Side-chain swaps in a minibinder against an MgtE intracellular N domain protein

The target is the MgtE intracellular N domain protein from Methyloligella.

Target sequence: MAVSLNGLNVLGKISGNSKVFSDIKPDADKQARSLVVKQIKAKPELDSVRAVKKAVGPSAFDSIIDGMSDAEIRTLLNKMDPHNKELRQARPAARRDHLRALTAGRAKIVQPPETEPKKRPAKPKPRRTLDLESMKAKAKGKR

Starting minibinder sequence: SIDPTFDIMVKKVLKYMAKKIRSSPKALAAGSKEVPEVLAEAEALAGGDDDDDDDLDKFINSLG

Modelled complex:
């Protein structure tokens, strides 16, 4: 959790200050790449991947993406953005750019297509008893 | 959101990198305040367990 993200940040600091850390930077980059790749493959949710990018730093993260094979990027995107059918027909560079765009906030995950408007189940009526208890909880939270 | 097994891997990597910083004449000679700050942060996150250097090197090799 926080230890993992702060640890990636430490590696990012070493990688980012190559004037000071030039003799250990290749080692730090290798370890950061291994850790980042393992983590994003294990938890491919976009929010988790963005947290990893923020921790290690955008420059180091983009370099790690550059080093990933297209097969790895496809596997990751299939899990992160499974409803984006255009990715299967895209060139490898376009898939890599899409991963960068998702993690930068320039792109969004494609939502599954709405098949048909059934009975508007996206907003089922909340149970009135539950709403009353929720309102009571908020009233008690007012201080 | 982060796997607890991943925390263990990160701690071992930080212990390894802290040893590399302590053994880096260039980093130690740089006089930058960032070097002792980064070193202290790495050691604090690693948790202070004193694994054998051989066990740590074996882990680092297996990570790649």
């Amino acid at each position: 959790m926080a230890v993992s993200l702060n640890g990636l940040n430490v590696l990012g600091k070493i990688s980012g200050n190559s004037k000071v850390f030039s003799d250990i930077k290749p080692d730090a980059d290798k370890q950061a790449r291994s850790l980042v790749v393992k983590q994003i493959k294990a938890k491919p949710e976009l929010d988790s991947v963005r947290a990893v990018k923020k921790a290690v730093g955008p420059s180091a993260f983009d370099s790690i993406i550059d080093g990933m094979s297209d097969a790895e990027i496809r596997t990751l995107l299939n899990k992160m953005d499974p409803h984006n059918k255009e990715l299967r027909q895209a060139r490898p560079a376009a898939r890599r750019d899409h991963l960068r765009a998702l993690t930068a906030g320039r792109a969004k995950i494609v939502q599954p297509p709405e098949t048909e408007p059934k009975k508007r189940p996206a907003k089922p009526k909340p149970r009135r008893t539950l709403d009353l208890e929720s309102m009571k909880a908020k009233a008690k939270g007012k201080r | 959101s982060i796997d607890p097994t991943f925390d263990i891997m990160v701690k071992k990597v930080l212990k390894y990198m802290a040893k590399k910083i302590r053994s880096s004449p260039k980093a130690l000679a740089a006089g930058s305040k960032e070097v002792p700050e980064v070193l202290a942060e790495a050691e604090a996150l690693a948790g202070g367990d004193d694994d054998d250097d051989d066990d740590l090197d074996k882990f680092i090799n297996s990570l790649g």

Every structure and binding outcome described here is a computed prediction, and none is a measurement.

Trial 1 makes the swap F6M in the binder's first helix, and predicted affinity is higher. Phe6 lies against the target's Ser4, Leu35 and Gln39, and Met6 keeps the contacts with Leu35 and Gln39. Next door, the binder's Asp7 gains a hydrogen bond to the backbone of target Ser4. A flexible hydrophobic chain may fit here more easily than a rigid ring, letting the helix settle. This design becomes the parent, the best so far, on which the next swap is made.

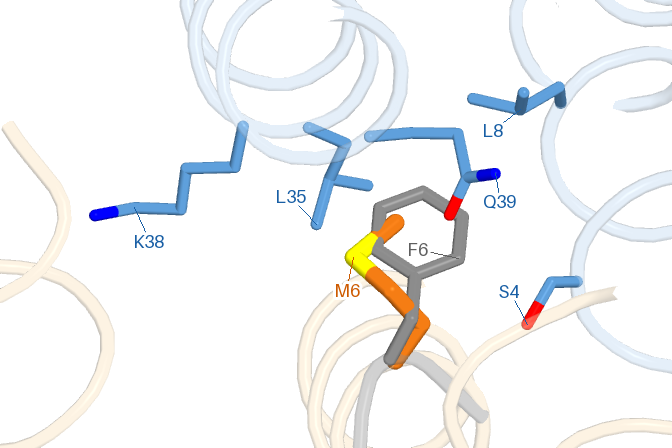
F6M beside target Ser4, Leu35 and Gln39, with the old side chain in gray, the new one in orange and target residues in blue. Throughout, dashed lines are the polar contacts of just the one model drawn; the text goes by what most predictions agree on, which may be fewer bonds.

Trial 2, S24R+E41H, ranks worse than the parent. In the loop after the first helix, Arg24 replaces serine's hydrogen bond to target Asp23 with a salt bridge, and also bonds to the backbone of target Val20. In the third helix, His41 still touches target Val10 but loses the salt bridge that glutamate makes with target Lys13. The binder's Met17 and Ile21 also give up hydrophobic contacts. These losses may outweigh arginine's gains, though the two swaps cannot be judged separately. Neither is kept.

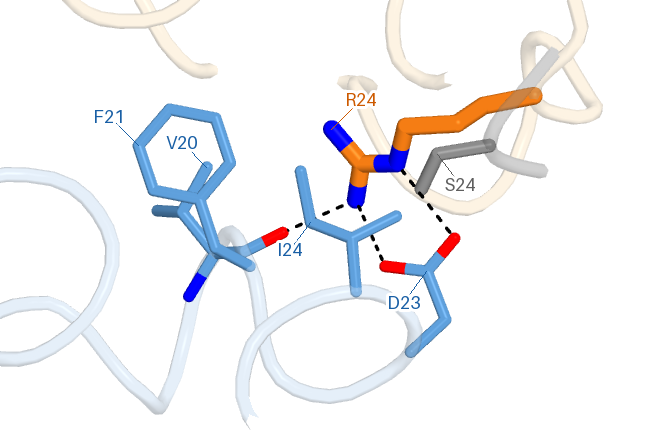
S24R with target Val20, Phe21, Asp23 and Ile24.

With I21V+L63I in trial 3, the modelled interface deteriorates. Val21, in the first helix, is shorter than isoleucine but still reaches the target's Phe21 and Ile24. In the fourth helix, Leu63 rests against target Lys38, whereas Ile63 meets target Gln31 and Ser34, hydrogen bonding to the latter through its own backbone. Both new residues branch close to the backbone, and isoleucine generally suits a helix less well than leucine. The contacts do not single out a cause, and the parent stays.

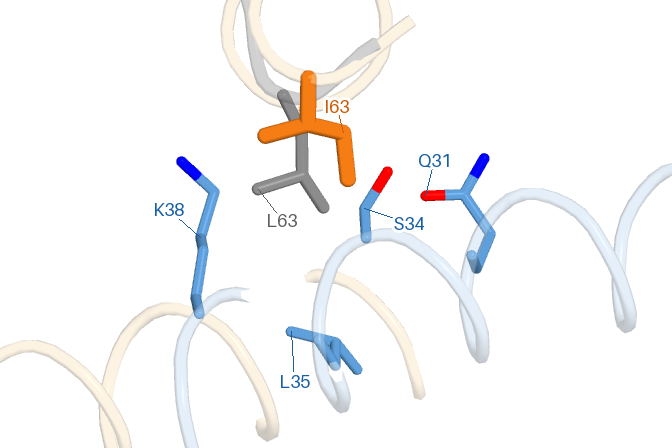
L63I with target Gln31, Ser34, Leu35 and Lys38.

Trial 4 introduces D52S+G64N, which is computed to be favorable. Binder position 52 lies in a loop and makes no lasting contact with the target as either residue. At the binder's C-terminus, Gly64 only grazes target Lys30 and Ser34, while Asn64 lies against Lys30 and hydrogen bonds to target Gln31 and Ser34. The binder's Leu63 also gains contact with target Leu35. An amide can both donate and accept hydrogen bonds, so asparagine is the likelier contributor, although removing a charge at position 52 may matter too. Both swaps enter the parent.

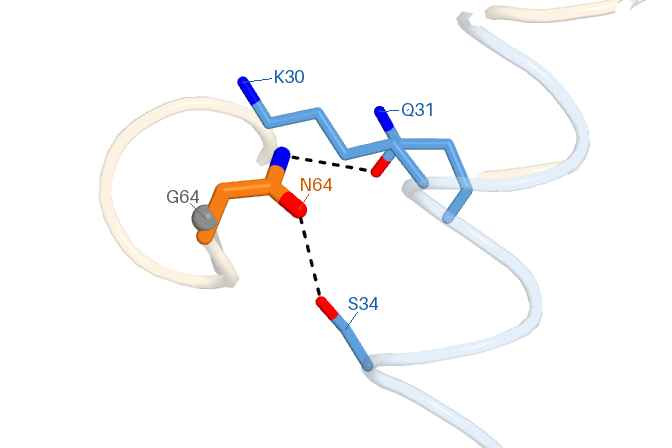
G64N with target Lys30, Gln31 and Ser34.

In trial 5, V10Q+I21M lowers predicted affinity. The binder's Val10, in the first helix, fits against target Ser4, Gly7 and Leu35. Gln10 hydrogen bonds to the backbone of Ser4 and Gly7 but leaves Leu35, and the binder's Asp7 loses its hydrogen bonds to Ser4. Met21 broadens its contacts from target Phe21 to include Ile14 and Ile24. A plausible reading is that a longer, polar residue at position 10 disturbs a close fit, and the added contacts do not compensate. The pair is dropped.

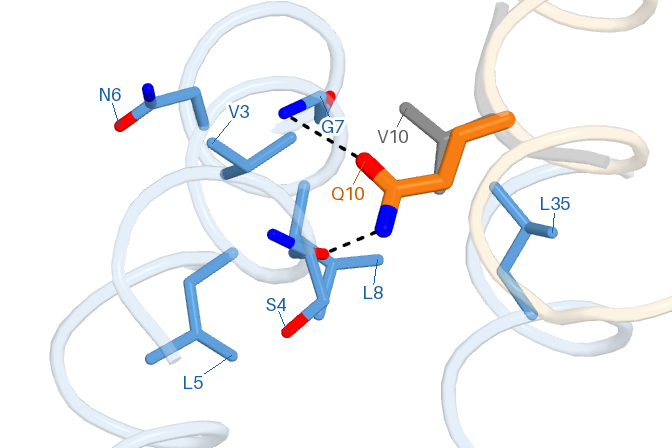
V10Q with target Ser4, Gly7 and Leu35.

Trial 6 is the single swap K58A, and it underperforms in silico. Neither lysine nor alanine at this position in the binder's fourth helix holds a contact with the target, so the interface offers no explanation. Lysine might help the binder's own fold by offsetting the acidic stretch just before it, but that is conjecture. Lys58 stays.

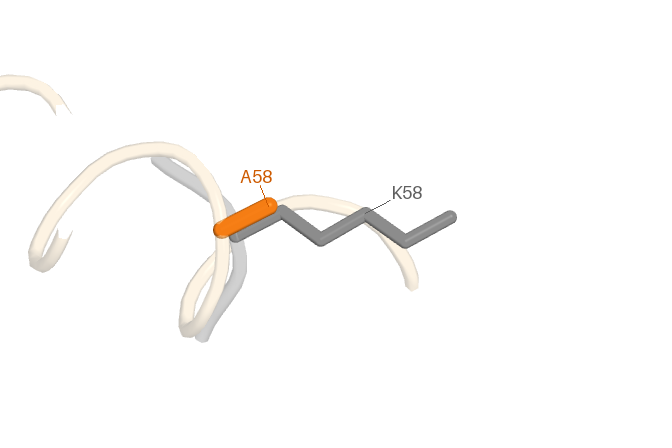
K58A, with no target residue near enough to be drawn.

Trial 7 combines D7H+I21Y and ranks far worse. Asp7 ties the first helix to target Ser4 through both its side chain and its backbone, and His7 retains only the bond from its own backbone. Tyr21 touches target Phe21 and Ile24, but around it the binder's Met17 loses target Ile14 and the binder's Ser24 loses its hydrogen bond to target Asp23. Histidine probably cannot reproduce the geometry of a short carboxylate, and tyrosine may crowd its neighbors. Either could contribute, and both are discarded.

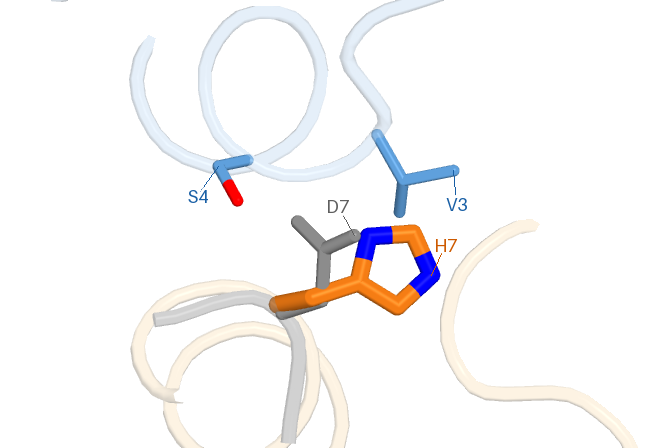
D7H with target Val3 and Ser4.

For M6F+N64F in trial 8, predicted affinity is much lower. Phe6 touches the same target residues as Met6 does in the current parent, Ser4, Leu35 and Gln39, yet the hydrogen bonding of binder Asp7 to Ser4 is reduced. This mirrors trial 1. Phe64 lies against target Lys30 and Gln31, but its ring cannot make asparagine's hydrogen bonds to Gln31 and Ser34. Polar contacts thus suffer at both ends of the binder's chain, which may explain the size of the drop. The parent is unchanged.

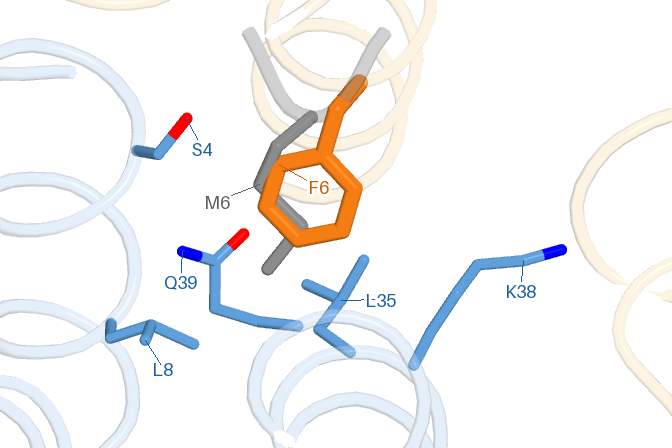
M6F with target Ser4, Leu35 and Gln39.

Trial 9, K26V, leaves the ranking essentially level. Lys26, in the binder's second helix, hydrogen bonds to target Ser22. Val26 gives up that bond and touches target Asp23, while the binder's Glu34 gains contact with target Phe21. The lysine's bond appears to be replaceable, as is common for polar contacts that compete with water. With no clear gain, the swap is not adopted.

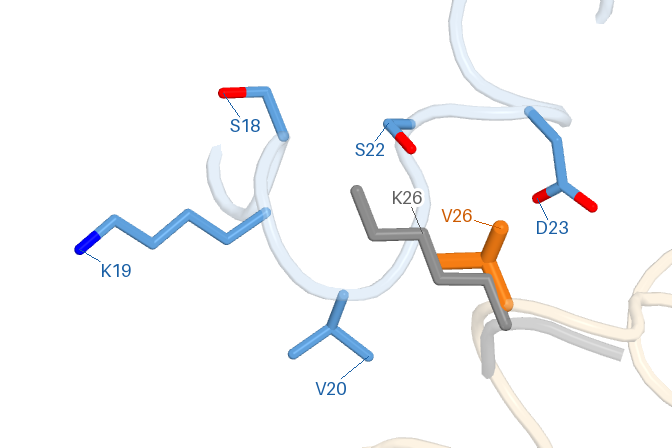
K26V with target Ser22 and Asp23.

In trial 10, M6A is computed to be unfavorable. Alanine only brushes target Ser4 and cannot reach target Leu35 or Gln39 as methionine does. The binder's Leu63 loses Leu35 as well. Since methionine also outranks phenylalanine, the site seems to need a side chain that is long enough to fill it and flexible enough to adapt. Met6 is retained.

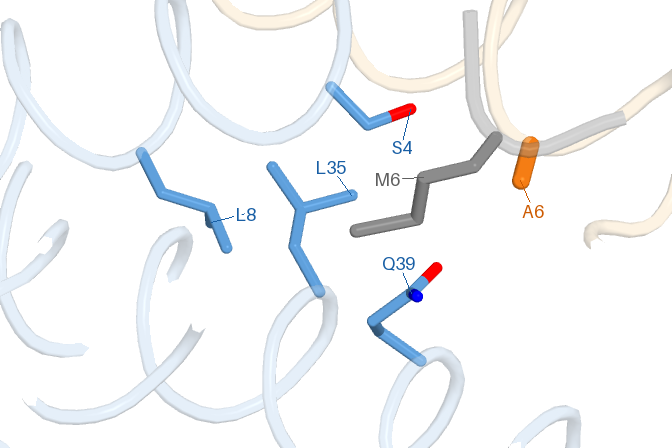
M6A with target Ser4, Leu35 and Gln39.

Trial 11 tests V10N+A27V, and the modelled interface deteriorates sharply. Asn10 keeps target Ser4 but loses Gly7 and Leu35, and the binder's Asp7 again loses its hydrogen bonds to Ser4. In the second helix, Val27 adds target Ile24 to the Phe21 contact that alanine already makes. The extra bulk at position 27 may share the blame. Still, both amides tried at position 10 come with the same losses, suggesting that compact, nonpolar valine helps seat the first helix. Neither swap goes forward.

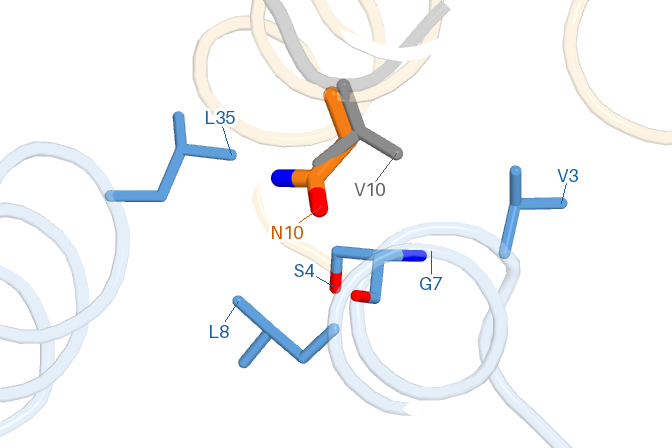
V10N with target Ser4, Gly7 and Leu35.

N64L, alone in trial 12, ranks worse. Leu64 keeps the contact with target Lys30 but cannot make the hydrogen bonds to target Gln31 and Ser34, and the binder's Leu63 loses target Leu35. Leucine is close to asparagine in size and shape, so the comparison points to the amide group as the useful feature. It also fits the results with glycine and phenylalanine. Asn64 stays.

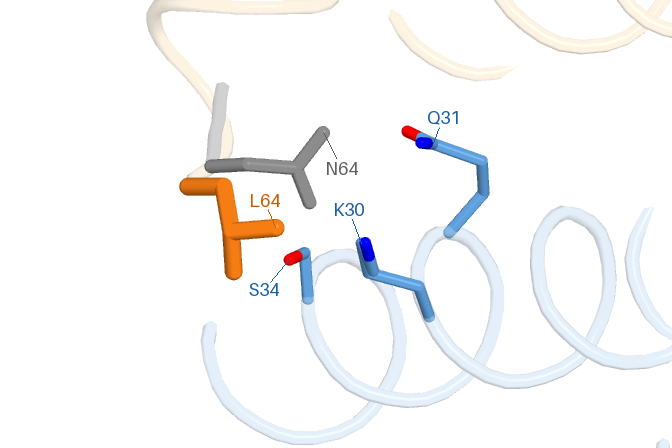
N64L with target Lys30, Gln31 and Ser34.

Trial 13 pairs I21V+S24T and underperforms by a wide margin in silico. Ile21 touches target Phe21 in this parent, whereas Val21 touches target Ile24 instead. Thr24 rests against target Asp23 and Ile24 but lacks serine's hydrogen bond to Asp23. Threonine still has a hydroxyl, so its extra methyl may be altering the hydroxyl's direction or the shape of the loop. Two chemically conservative swaps can be costly together, though their shares are unknown. Both are set aside.

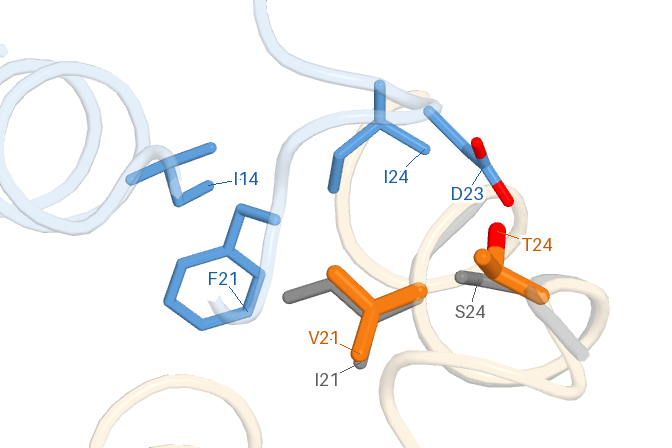
I21V+S24T with target Ile14, Phe21, Asp23 and Ile24.

In trial 14, K26F+V38W ranks far worse. The prediction cannot place this binder reliably, so no new contacts can be read. In the parent, Val38 of the third helix nestles against target Lys13, Ile14 and Phe21, and tryptophan is probably too large for that space. Position 26 accepts valine, which directs suspicion toward Trp38 without clearing Phe26. The parent stands.

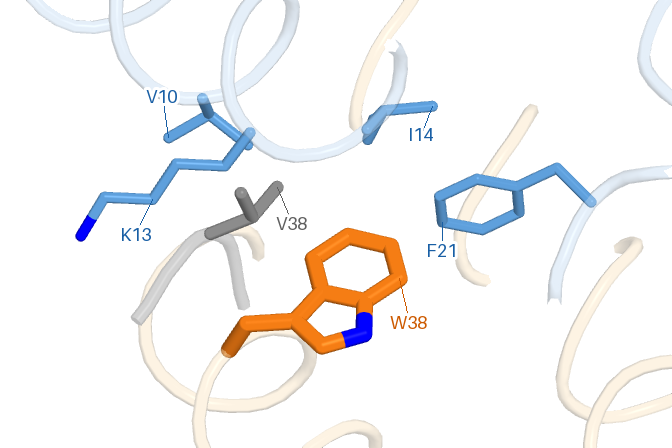
V38W with target Val10, Lys13, Ile14 and Phe21.

Trial 15 brings in K19R+D49G, and predicted affinity is higher. Neither binder position, 19 in the first helix or 49 in the acidic loop, has a lasting target contact before or after. Elsewhere, the binder's Glu34 gains target Phe21 and its Ile60 regains target Gln31, but both contacts also appear in trials that bring no gain. The effect may be indirect: arginine suits helices, and glycine frees the loop while removing a charge. Both swaps join the parent.

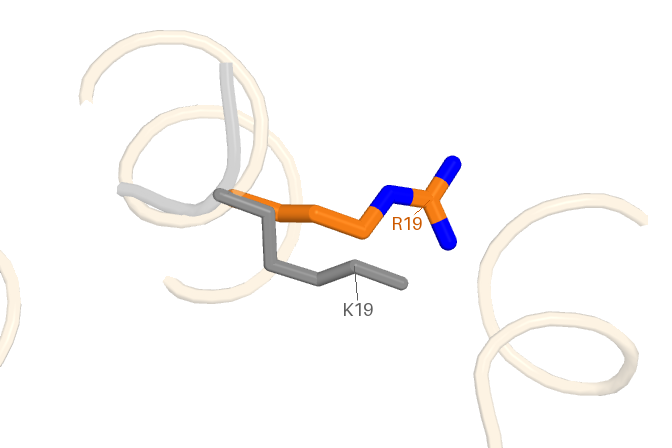
K19R, shown without target residues because none lies close by.

Trial 16, M6W+Y16H, is computed to be unfavorable. Trp6 keeps methionine's contacts, adds target Leu8 and hydrogen bonds to the backbone of target Leu35. However, the binder's Ser1 loses its backbone hydrogen bonds to target Gln39 and Ser48, and its Ile2 loses target Leu5. Further along the first helix, His16 touches and hydrogen bonds to target Asp27, as tyrosine does. The large ring at position 6 may fit poorly, as phenylalanine seems to, but a cost from histidine cannot be excluded. The pair is not kept.

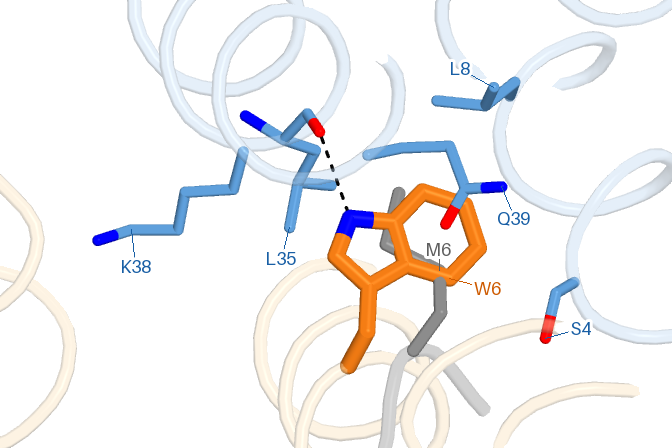
M6W with target Ser4, Leu8, Leu35 and Gln39.

With I8R+I60V in trial 17, predicted affinity is about the same. Position 8, in the binder's first helix, has no persistent target contact with either side chain. In the fourth helix, the shorter Val60 nearly loses isoleucine's contact with target Gln31. That contact seems to carry little weight, unless the two swaps offset each other. The parent remains.

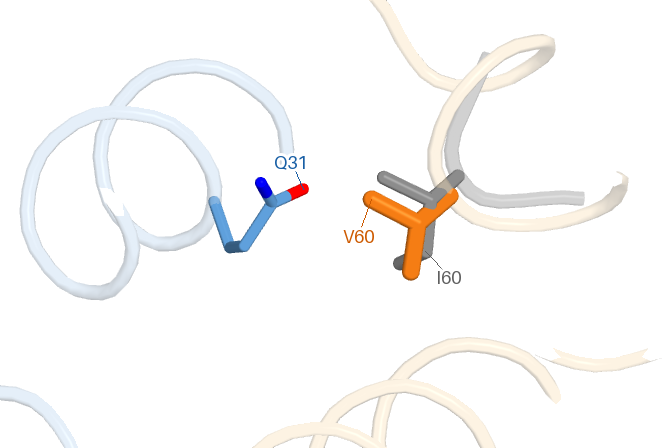
I60V with target Gln31.

Trial 18 makes D3E+V35A, with no appreciable change in rank. Asp3, in the binder's N-terminal loop, touches target Ala42 and Lys43 and bonds through its backbone to target Gln39. Glu3 holds none of these, and the binder's Ser1 and Ile2 lose contacts too. In the third helix, Ala35 still reaches target Phe21, as valine does. The N-terminal contacts therefore look dispensable here, and their loss alone may not explain trial 16. Neither swap is adopted.

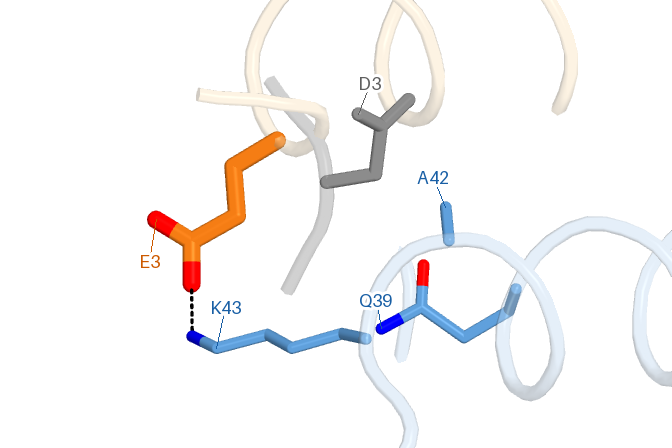
D3E with target Gln39, Ala42 and Lys43.

The best design overall is the one from trial 15, carrying F6M+K19R+D49G+D52S+G64N. It ranks far better than the starting design, and its interface is predicted with confidence.

Final minibinder sequence: SIDPTMDIMVKKVLKYMARKIRSSPKALAAGSKEVPEVLAEAEALAGGGDDSDDDLDKFINSLN

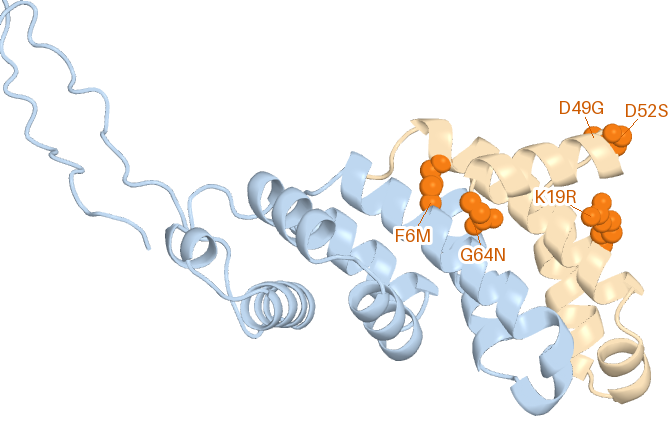
The whole final complex, with the target in pale blue, the binder in pale orange and the side chains that differ from the start as orange spheres.

Against this target, the predictions favor a first helix with closely fitted hydrophobic side chains. Binder position 6 does best with flexible methionine against target Leu35 and Gln39, and position 10 with compact valine against target Gly7 and Leu35. The binder's Val13, Leu14 and Met17 extend this surface, though they are untested. Around target Phe21, the predictions favor keeping the binder's Ile21, Ala27 and Val38, on evidence from paired swaps only.

The favored polar residues are short and well placed: binder Asp7 for target Ser4, binder Ser24 for target Asp23, and, most directly supported, binder Asn64 for target Gln31 and Ser34. The binder's Tyr16 and Lys20 meet target Asp27, and its Glu41 pairs with target Lys13, but their separate worth is unknown. Binder positions 3, 8, 26, 35 and 60 appear more tolerant. Away from the interface, the predictions favor retaining Lys58 and the pair Arg19 and Gly49.

The swaps to avoid, by these predictions, are alanine or an aromatic ring at position 6, amides at 10, hydrophobic residues at 64 and probably large rings at 21 and 38. A new contact is a poor guide on its own, because the neighboring contacts it disturbs may be worth more.